# Recognizing the loops and strands of a DUF3870 domain

A surface made largely of loops poses a mixed chemical problem. Exposed backbone groups and charged side chains lie beside nonpolar patches, and a partner must cover the patches while compensating any polar group it takes away from water. The target here, a DUF3870 domain-containing protein, presents such a surface, bordered by strands and helices.

Target sequence: MGVTKTVFIAGYARLPQGMAAKHMFESMTITAEIEPKYGVILAADCTLITELGKNFIRQLLRGYSLNDGIEGLIDAVHQSYKGKATSALIAALRDLDHQYHSMHKG

Starting minibinder, 88 residues: DNRILKIASHPDIQEILEKVYLSAKEAHEFSPGKKVSKYYLQYVFYKEFEKYPDIDIEVTEEDVDKLFSILHPIIDKIFDEEDKLKNQ

Folding the sequences together gives this model.
Amino acid sequence: MGVTKTVFIAGYARLPQGMAAKHMFESMTITAEIEPKYGVILAADCTLITELGKNFIRQLLRGYSLNDGIEGLIDAVHQSYKGKATSALIAALRDLDHQYHSMHKG
Amino acid sequence: DNRILKIASHPDIQEILEKVYLSAKEAHEFSPGKKVSKYYLQYVFYKEFEKYPDIDIEVTEEDVDKLFSILHPIIDKIFDEEDKLKNQ
Repeated sequence: MGVTKTVFIAGYARLPQGMAAKHMFESMTITAEIEPKYGVILAADCTLITELGKNFIRQLLRGYSLNDGIEGLIDAVHQSYKGKATSALIAALRDLDHQYHSMHKG
Repeated sequence: DNRILKIASHPDIQEILEKVYLSAKEAHEFSPGKKVSKYYLQYVFYKEFEKYPDIDIEVTEEDVDKLFSILHPIIDKIFDEEDKLKNQ
């Protein structure tokens, strides 16, 4: 009985912005260090511009298990984050969740 | 069952479970409204358990799953009651 080596998984999203959606995109990367057996996020970071925004993501994700599904994190973002990047954050979280579960199944 | 009680009663396992509880409490205090995952409890248990290489009791993955199936709801209830007191 022991711990599994951690892996680094990234979720990425690129969403169109405004009336000129063809030329303007909001992009978001969330990178997480994950223990893959239990799906536990040990550390995370993201491409939000401010340290306060980055710390929000770090604290929100740390200790969360992707084996519980992603909706708990999405709900927390809706409740606690008010900003232009909300949709990109949620899309990147869903991509992160997809990448994690894809490495177990295919 | 008698096996889980034997494991939970072992002094080294009790020490590990205290550390798991303290880690869960810290995680709960950092993340308002987010419940602590059973998977997180199991992960912390394994991390602490590996620090006891000479432990004289066998603990399987099935044992840990059954143990935290019992403990996780208890921890949730404790944290729910603490949250209610803070919101008064």

All structures and binding effects here are computed rather than measured, and they may be mistaken. Each mutant is made from the running best and compared with it, and substitutions always refer to the binder.

## Helix 3 and the flanking contacts

For Tyr39→Ser/Tyr46→Ile, the predicted binding verdict is strongly unfavorable. In the starting binder's helix 3, Tyr39 lies against target Tyr38, Ser65, Asn67 and Asp68, while Tyr46 touches target Met1 and both contacts and hydrogen-bonds to target Tyr38. The mutant cannot be placed reliably. Removing so much aromatic surface at once may be responsible, but neither substitution can be singled out.

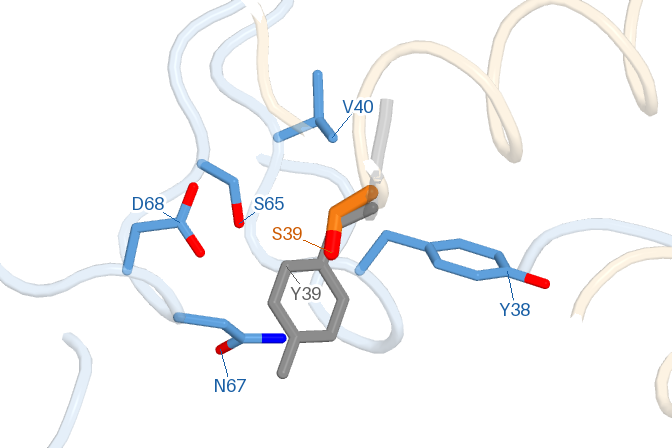
Binder Tyr39→Ser near target Tyr38, Ser65, Asn67 and Asp68, with the old side chain gray, the new one orange and target residues blue. In every panel, a dashed line is a polar contact in that particular model; the text goes by what most predictions agree on, which may be fewer bonds.

Val59→Trp/Glu61→Trp probably impairs binding, by the prediction. The binder's loop residue Val59 originally rests on target Met1, and Glu61 in helix 4 forms a salt bridge with target Lys37. No dependable arrangement emerges for the mutant, so crowding by the bulky indole rings is only a conjecture.

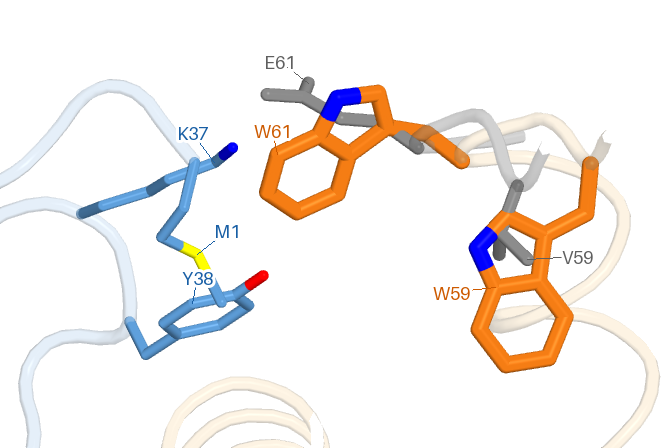
Binder Val59→Trp/Glu61→Trp beside target Met1, Lys37 and Tyr38.

In this model, Lys47→Leu/Glu61→Tyr appears to leave binding no better or worse. Position 47 in helix 3 gives up its contact with target Val3, and Tyr61 lies against target Lys37 in place of the salt bridge. The charge pair may contribute little, or the ring may compensate for it.

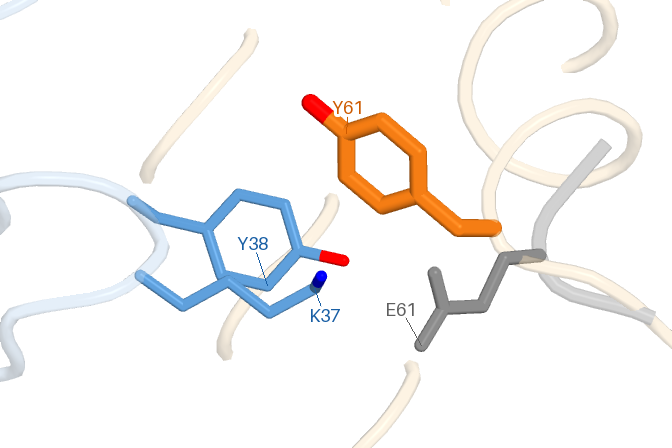
Binder Glu61→Tyr beside target Lys37 and Tyr38.

The computed verdict on Lys34→Leu/Ser37→Thr is strongly unfavorable. From the binder loop before helix 3, Lys34 hydrogen-bonds to the backbone of target Leu60 and Arg62 and leans on target Tyr64, while Ser37 hydrogen-bonds to target Asp68. Leucine has no side-chain donor, and threonine adds a branch beside the hydroxyl. Either could matter, as the mutant's placement is uncertain. The starting design remains the running best.

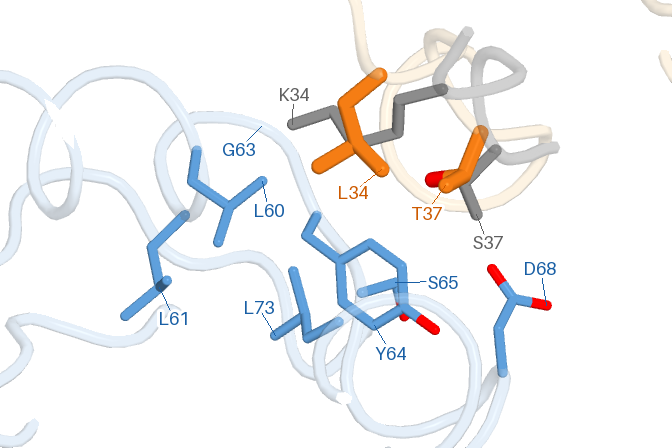
Binder Lys34→Leu/Ser37→Thr near target Leu60, Tyr64 and Asp68.

## Helix 2, its adjoining loop and the nearby helices

Ala27→Leu/Glu61→Asp is predicted to improve binding greatly, and becomes the running best. Ala27 in helix 2 has no lasting contact, whereas leucine reaches target Arg62 and Gly63. Asp61 keeps the salt bridge to target Lys37, although binder Lys34 slips off target Tyr64. The added nonpolar contact is a plausible source of the gain, but the substitutions are not tested separately.

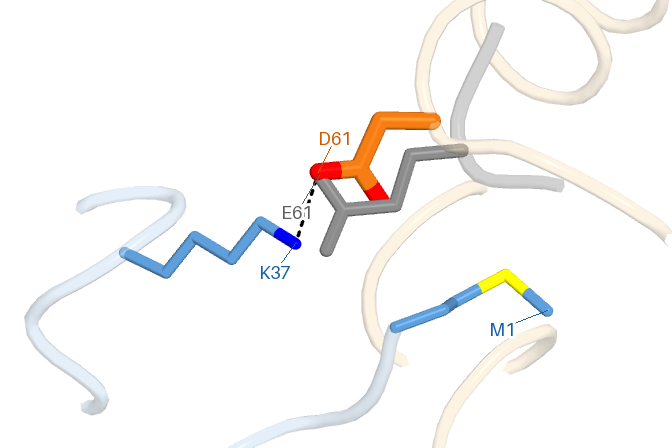
Binder Glu61→Asp beside target Met1 and Lys37.

In this model, Leu27→Trp appears to leave the binder worse at binding. Tryptophan hydrogen-bonds to the backbone of target Arg62 but loses leucine's fit against target Arg62 and Gly63. Binder Glu26 also loses a salt bridge to that arginine, and binder Ser31 and Lys34 lose hydrogen bonds to the target backbone at Gln59 and Leu60, respectively. The large ring seems to displace its neighbors.

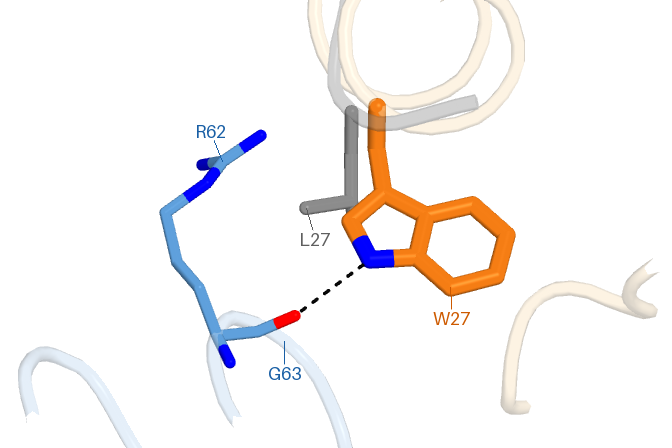
Binder Leu27→Trp beside target Arg62 and Gly63.

For Lys34→Arg/Tyr43→Phe, the predicted verdict is neutral. Arginine preserves the hydrogen bonds to the target backbone and also reaches target Tyr64. In helix 3, phenylalanine still covers target Glu35, Tyr38, Val40 and Leu42, though no longer Val3. The hydroxyl of binder Tyr43 thus looks dispensable.

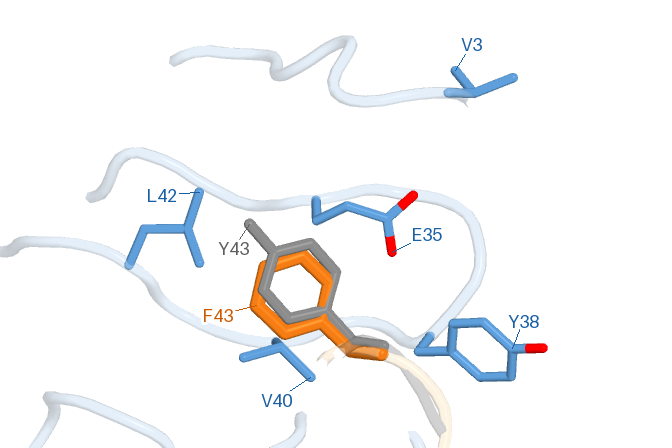
Binder Tyr43→Phe among target Val3, Glu35, Tyr38, Val40 and Leu42.

Gly33→Leu probably improves binding, as modelled, and is carried forward. Glycine at this loop position makes no persistent contact, but leucine settles against target Leu60 and Tyr64, and binder Pro32 now meets target Gln59 and Leu60. Burial of this nonpolar surface apparently outweighs the losses: binder Glu26 and Leu27 let go of target Arg62, and binder Ser31 loses its hydrogen bond to target Gln59.

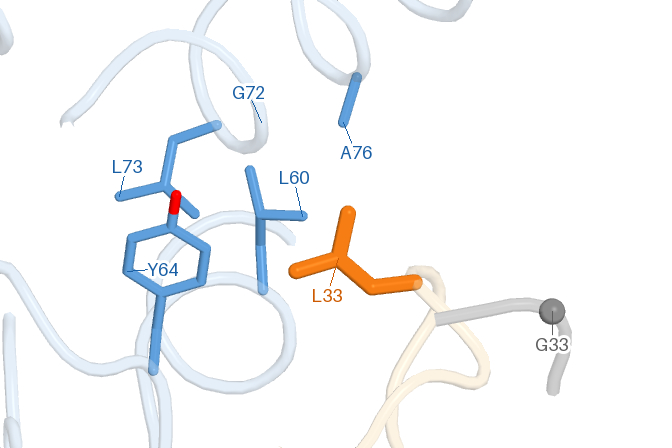
Binder Gly33→Leu near target Leu60, Tyr64 and Ala76, with the old binder laid onto the new pose.

## The target's amino terminus and its Gly63 loop

In this model, Glu50→Asp appears to leave binding much as it is. Glu50 in helix 3 hydrogen-bonds to the backbone of target Val3, while the shorter aspartate only grazes target Met1 and Val3. Binder Tyr46 loses its hydrogen bond to target Tyr38, and binder Tyr40 gains contact with target Val40. These changes may be minor or may offset one another.

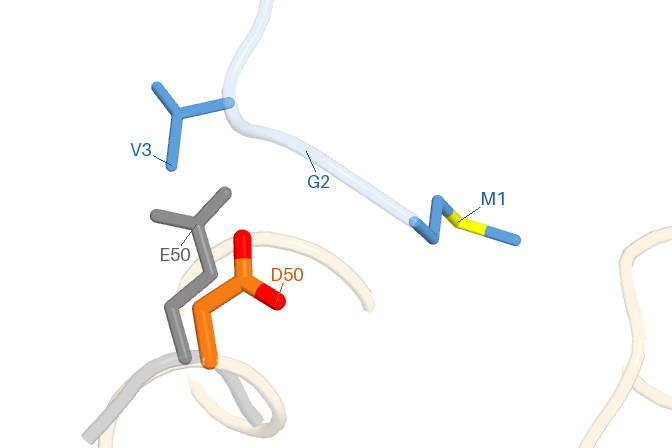
Binder Glu50→Asp beside target Met1, Gly2 and Val3.

With Leu27→Pro/Gln42→Ala, the computed verdict is strongly unfavorable. Proline only skims target Arg62 and Gly63, where leucine sits against the glycine. Alanine in helix 3 retains glutamine's contact with target Tyr38. Despite some gains elsewhere, binder Tyr46 and Phe49 leave target Met1, and Tyr46 loses its hydrogen bond. Proline lacks a backbone amide hydrogen and may distort helix 2, although a cost from Ala42 cannot be excluded.

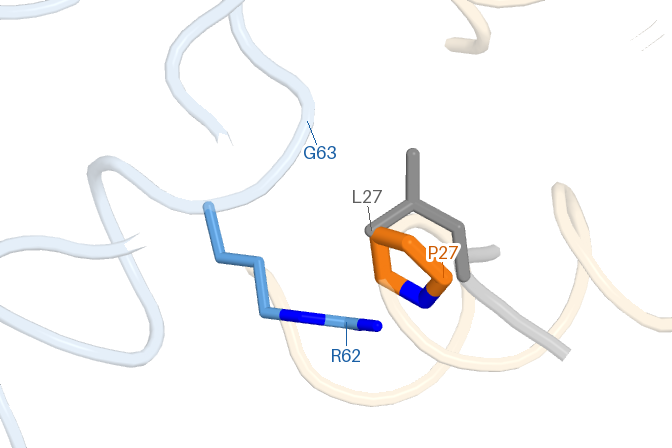
Binder Leu27→Pro beside target Arg62 and Gly63.

Tyr40→Leu/Val59→Ile is expected to make little difference to binding. Leucine in helix 3 meets target Gly63 as tyrosine does, suggesting that a ring is unnecessary there. Ile59 retains only a faint contact with target Met1, which binder Phe49 leaves and binder Asp61 now touches. Hydrogen bonds from binder Tyr46 and Glu50 disappear without evident net cost.

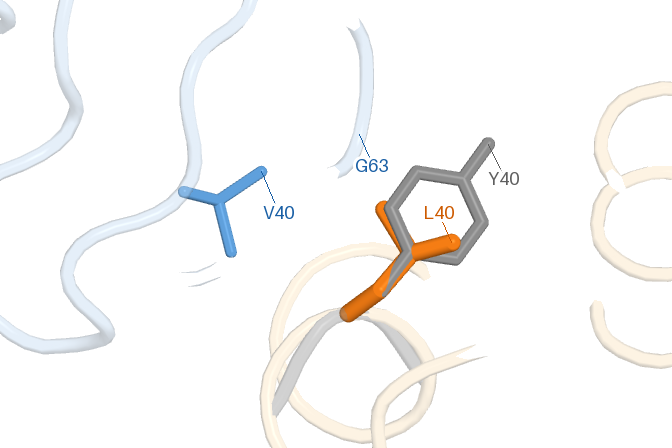
Binder Tyr40→Leu beside target Val40 and Gly63.

In this model, Tyr46→Ser/Asp61→Gly appears to leave the binder no better or worse at binding. Serine keeps a hydrogen bond to target Tyr38 but gives up the ring's packing against target Met1 and Tyr38. Glycine abandons the salt bridge to target Lys37. Neither the ring nor the charge seems essential in this background.

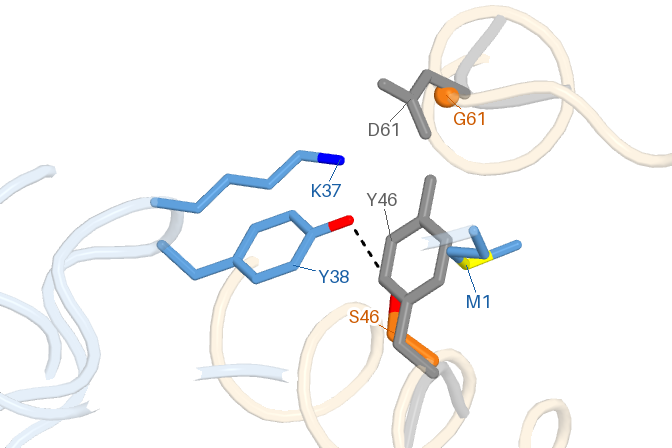
Binder Tyr46→Ser/Asp61→Gly near target Met1, Lys37 and Tyr38.

For Phe30→Asn/Tyr46→Val, the predicted verdict is favorable, and this mutant becomes the running best. Valine forgoes tyrosine's hydrogen bond but nestles against target Gly2 and Val3 as well as Met1 and Tyr38. Asn30 in helix 2 remains marginal like the phenylalanine, brushing target Gln59 and now Arg62. Binder Glu26 and Leu27 regain target Arg62, and binder Asp61 touches target Met1. Both regions may fit more closely, so the credit belongs to the pair.

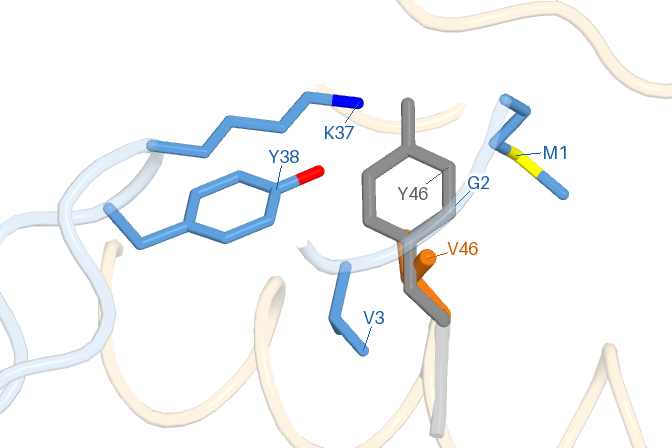
Binder Tyr46→Val among target Met1, Gly2, Val3 and Tyr38.

Leu27→Phe/Asn30→Asp probably impairs binding, according to the computation. Phenylalanine keeps contact with target Gly63 but not Arg62, and aspartate only brushes target Gln59. Binder Glu26 loses its salt bridge, and binder Pro32 parts from target Phe56. As with tryptophan, an aromatic ring may fit position 27 poorly, though the new negative charge could also contribute.

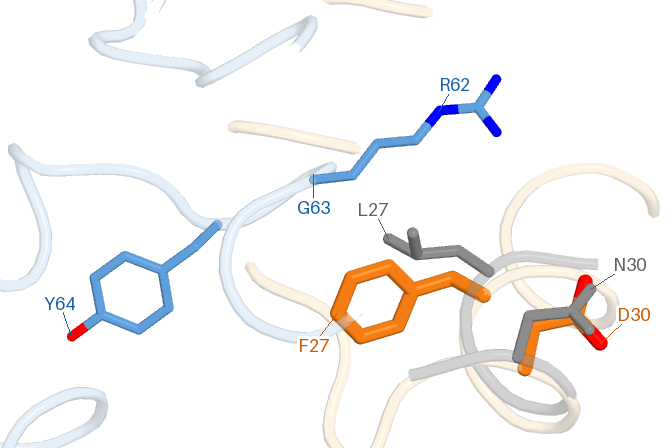
Binder Leu27→Phe/Asn30→Asp near target Arg62, Gly63 and Tyr64.

## Helix 3, the loops and the outer surface

In this model, Phe45→Met/Lys47→Tyr appears to leave binding essentially unchanged. Methionine loses phenylalanine's slight contact with target Met1, and tyrosine, like lysine, hardly reaches target Val3. These helix 3 positions seem too peripheral to matter much.

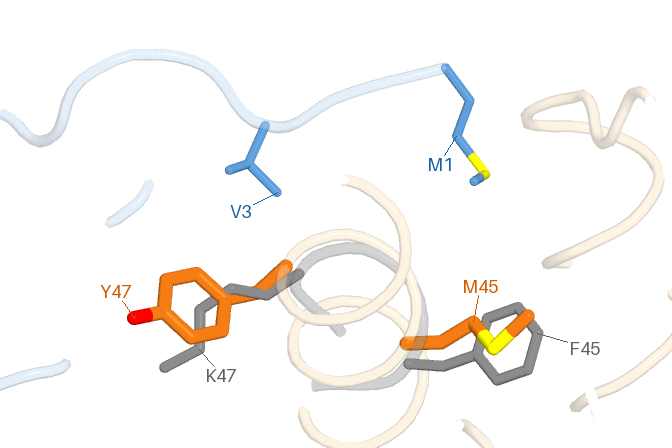
Binder Phe45→Met/Lys47→Tyr near target Met1 and Val3.

The computed verdict on Leu33→Val/Val59→Leu is neutral. Leu33 spans target Leu60, Tyr64 and Ala76 in the running best, while valine reaches only Tyr64. Leu59 maintains the contact with target Met1. A smaller aliphatic group at position 33 may therefore be enough.

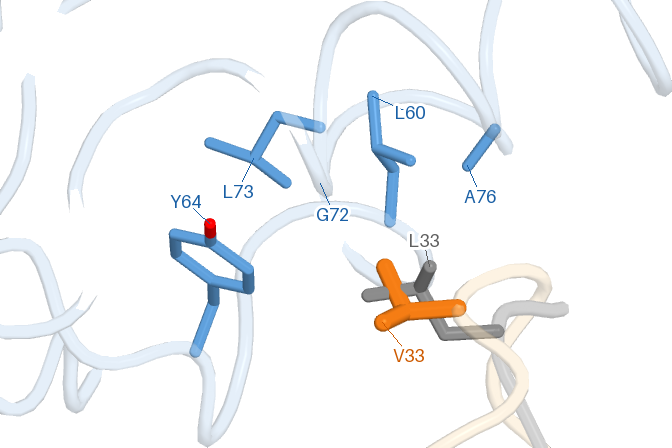
Binder Leu33→Val near target Leu60, Tyr64 and Ala76.

Tyr39→Asn/Phe49→Tyr probably makes no real difference to predicted binding. Asparagine still lies against target Tyr38 and Ser65, and trades the ring's packing against target Asn67 and Asp68 for hydrogen bonds to Ser65 and Asp68. Tyr49 in helix 3 stays on target Met1. Polar bonding plausibly makes up for lost surface on this hydrophilic patch.

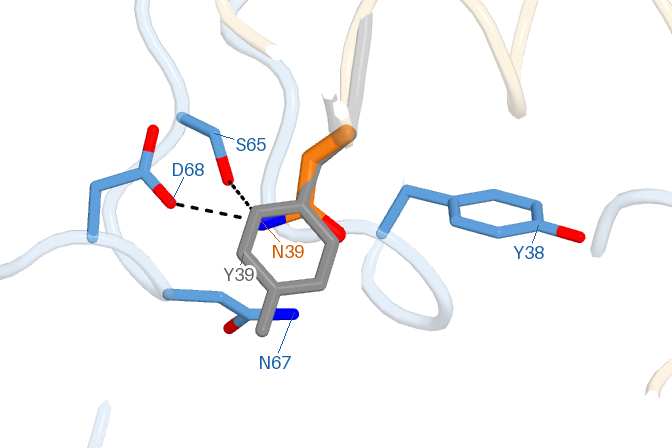
Binder Tyr39→Asn among target Tyr38, Ser65, Asn67 and Asp68.

In this model, Ala8→Leu/Lys25→Arg appears to leave binding neither stronger nor weaker. These positions, in helices 1 and 2, have no sustained contact with the target before or after substitution, which likely explains the indifference.

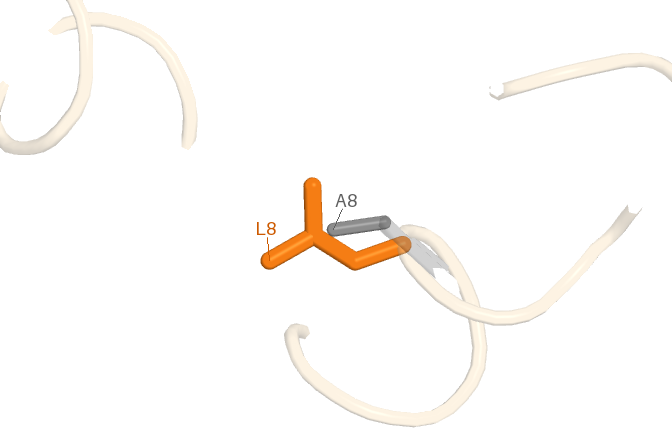
Binder Ala8→Leu, with no target residue close enough to be drawn.

## The interface as a whole

The best design of the series carries Ala27→Leu/Phe30→Asn/Gly33→Leu/Tyr46→Val/Glu61→Asp. It is predicted to bind far better than the start, and its interface is modelled with confidence.

Final sequence: DNRILKIASHPDIQEILEKVYLSAKELHENSPLKKVSKYYLQYVFVKEFEKYPDIDIEVTDEDVDKLFSILHPIIDKIFDEEDKLKNQ

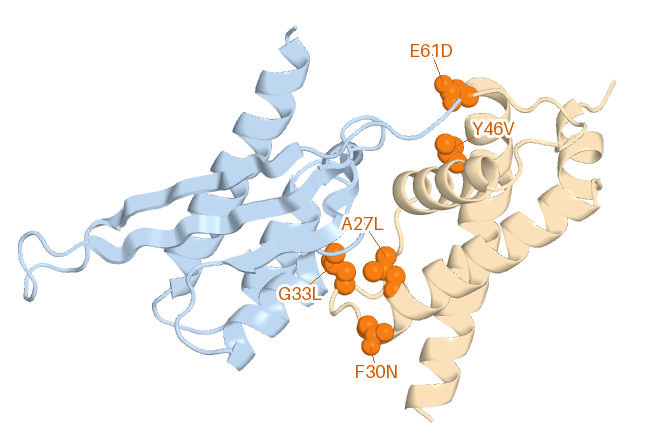
The whole final complex, with the target pale blue, the binder pale orange and side chains that differ from the start as orange spheres.

The predictions favor moderately sized aliphatic side chains against the target's loops. On the binder, that means leucine at position 27 over target Arg62 and Gly63, and leucine or valine at 33 against target Tyr64. Valine at 46, facing the target's amino terminus, is favored in combination with asparagine at 30.

Around these, binder position 43 lays a tyrosine or phenylalanine ring across the target's strands, and position 39 accepts tyrosine or a hydrogen-bonding asparagine. Binder Pro32 covers target Phe56, Gln59 and Leu60, while binder Glu26 and Ser37 pair with target Arg62 and Asp68, respectively. Binder positions 40, 45, 47, 49 and 50 tolerate the alternatives tried, and the salt bridge from position 61 appears optional.

The predictions disfavor tryptophan at binder position 27 and, on the evidence of paired substitutions, phenylalanine or proline there. They also argue against combining serine at 39 with isoleucine at 46, leucine at 34 with threonine at 37, or tryptophans at 59 and 61. Overall, they favor compact nonpolar contacts with enough room left for the neighboring residues to reach the target.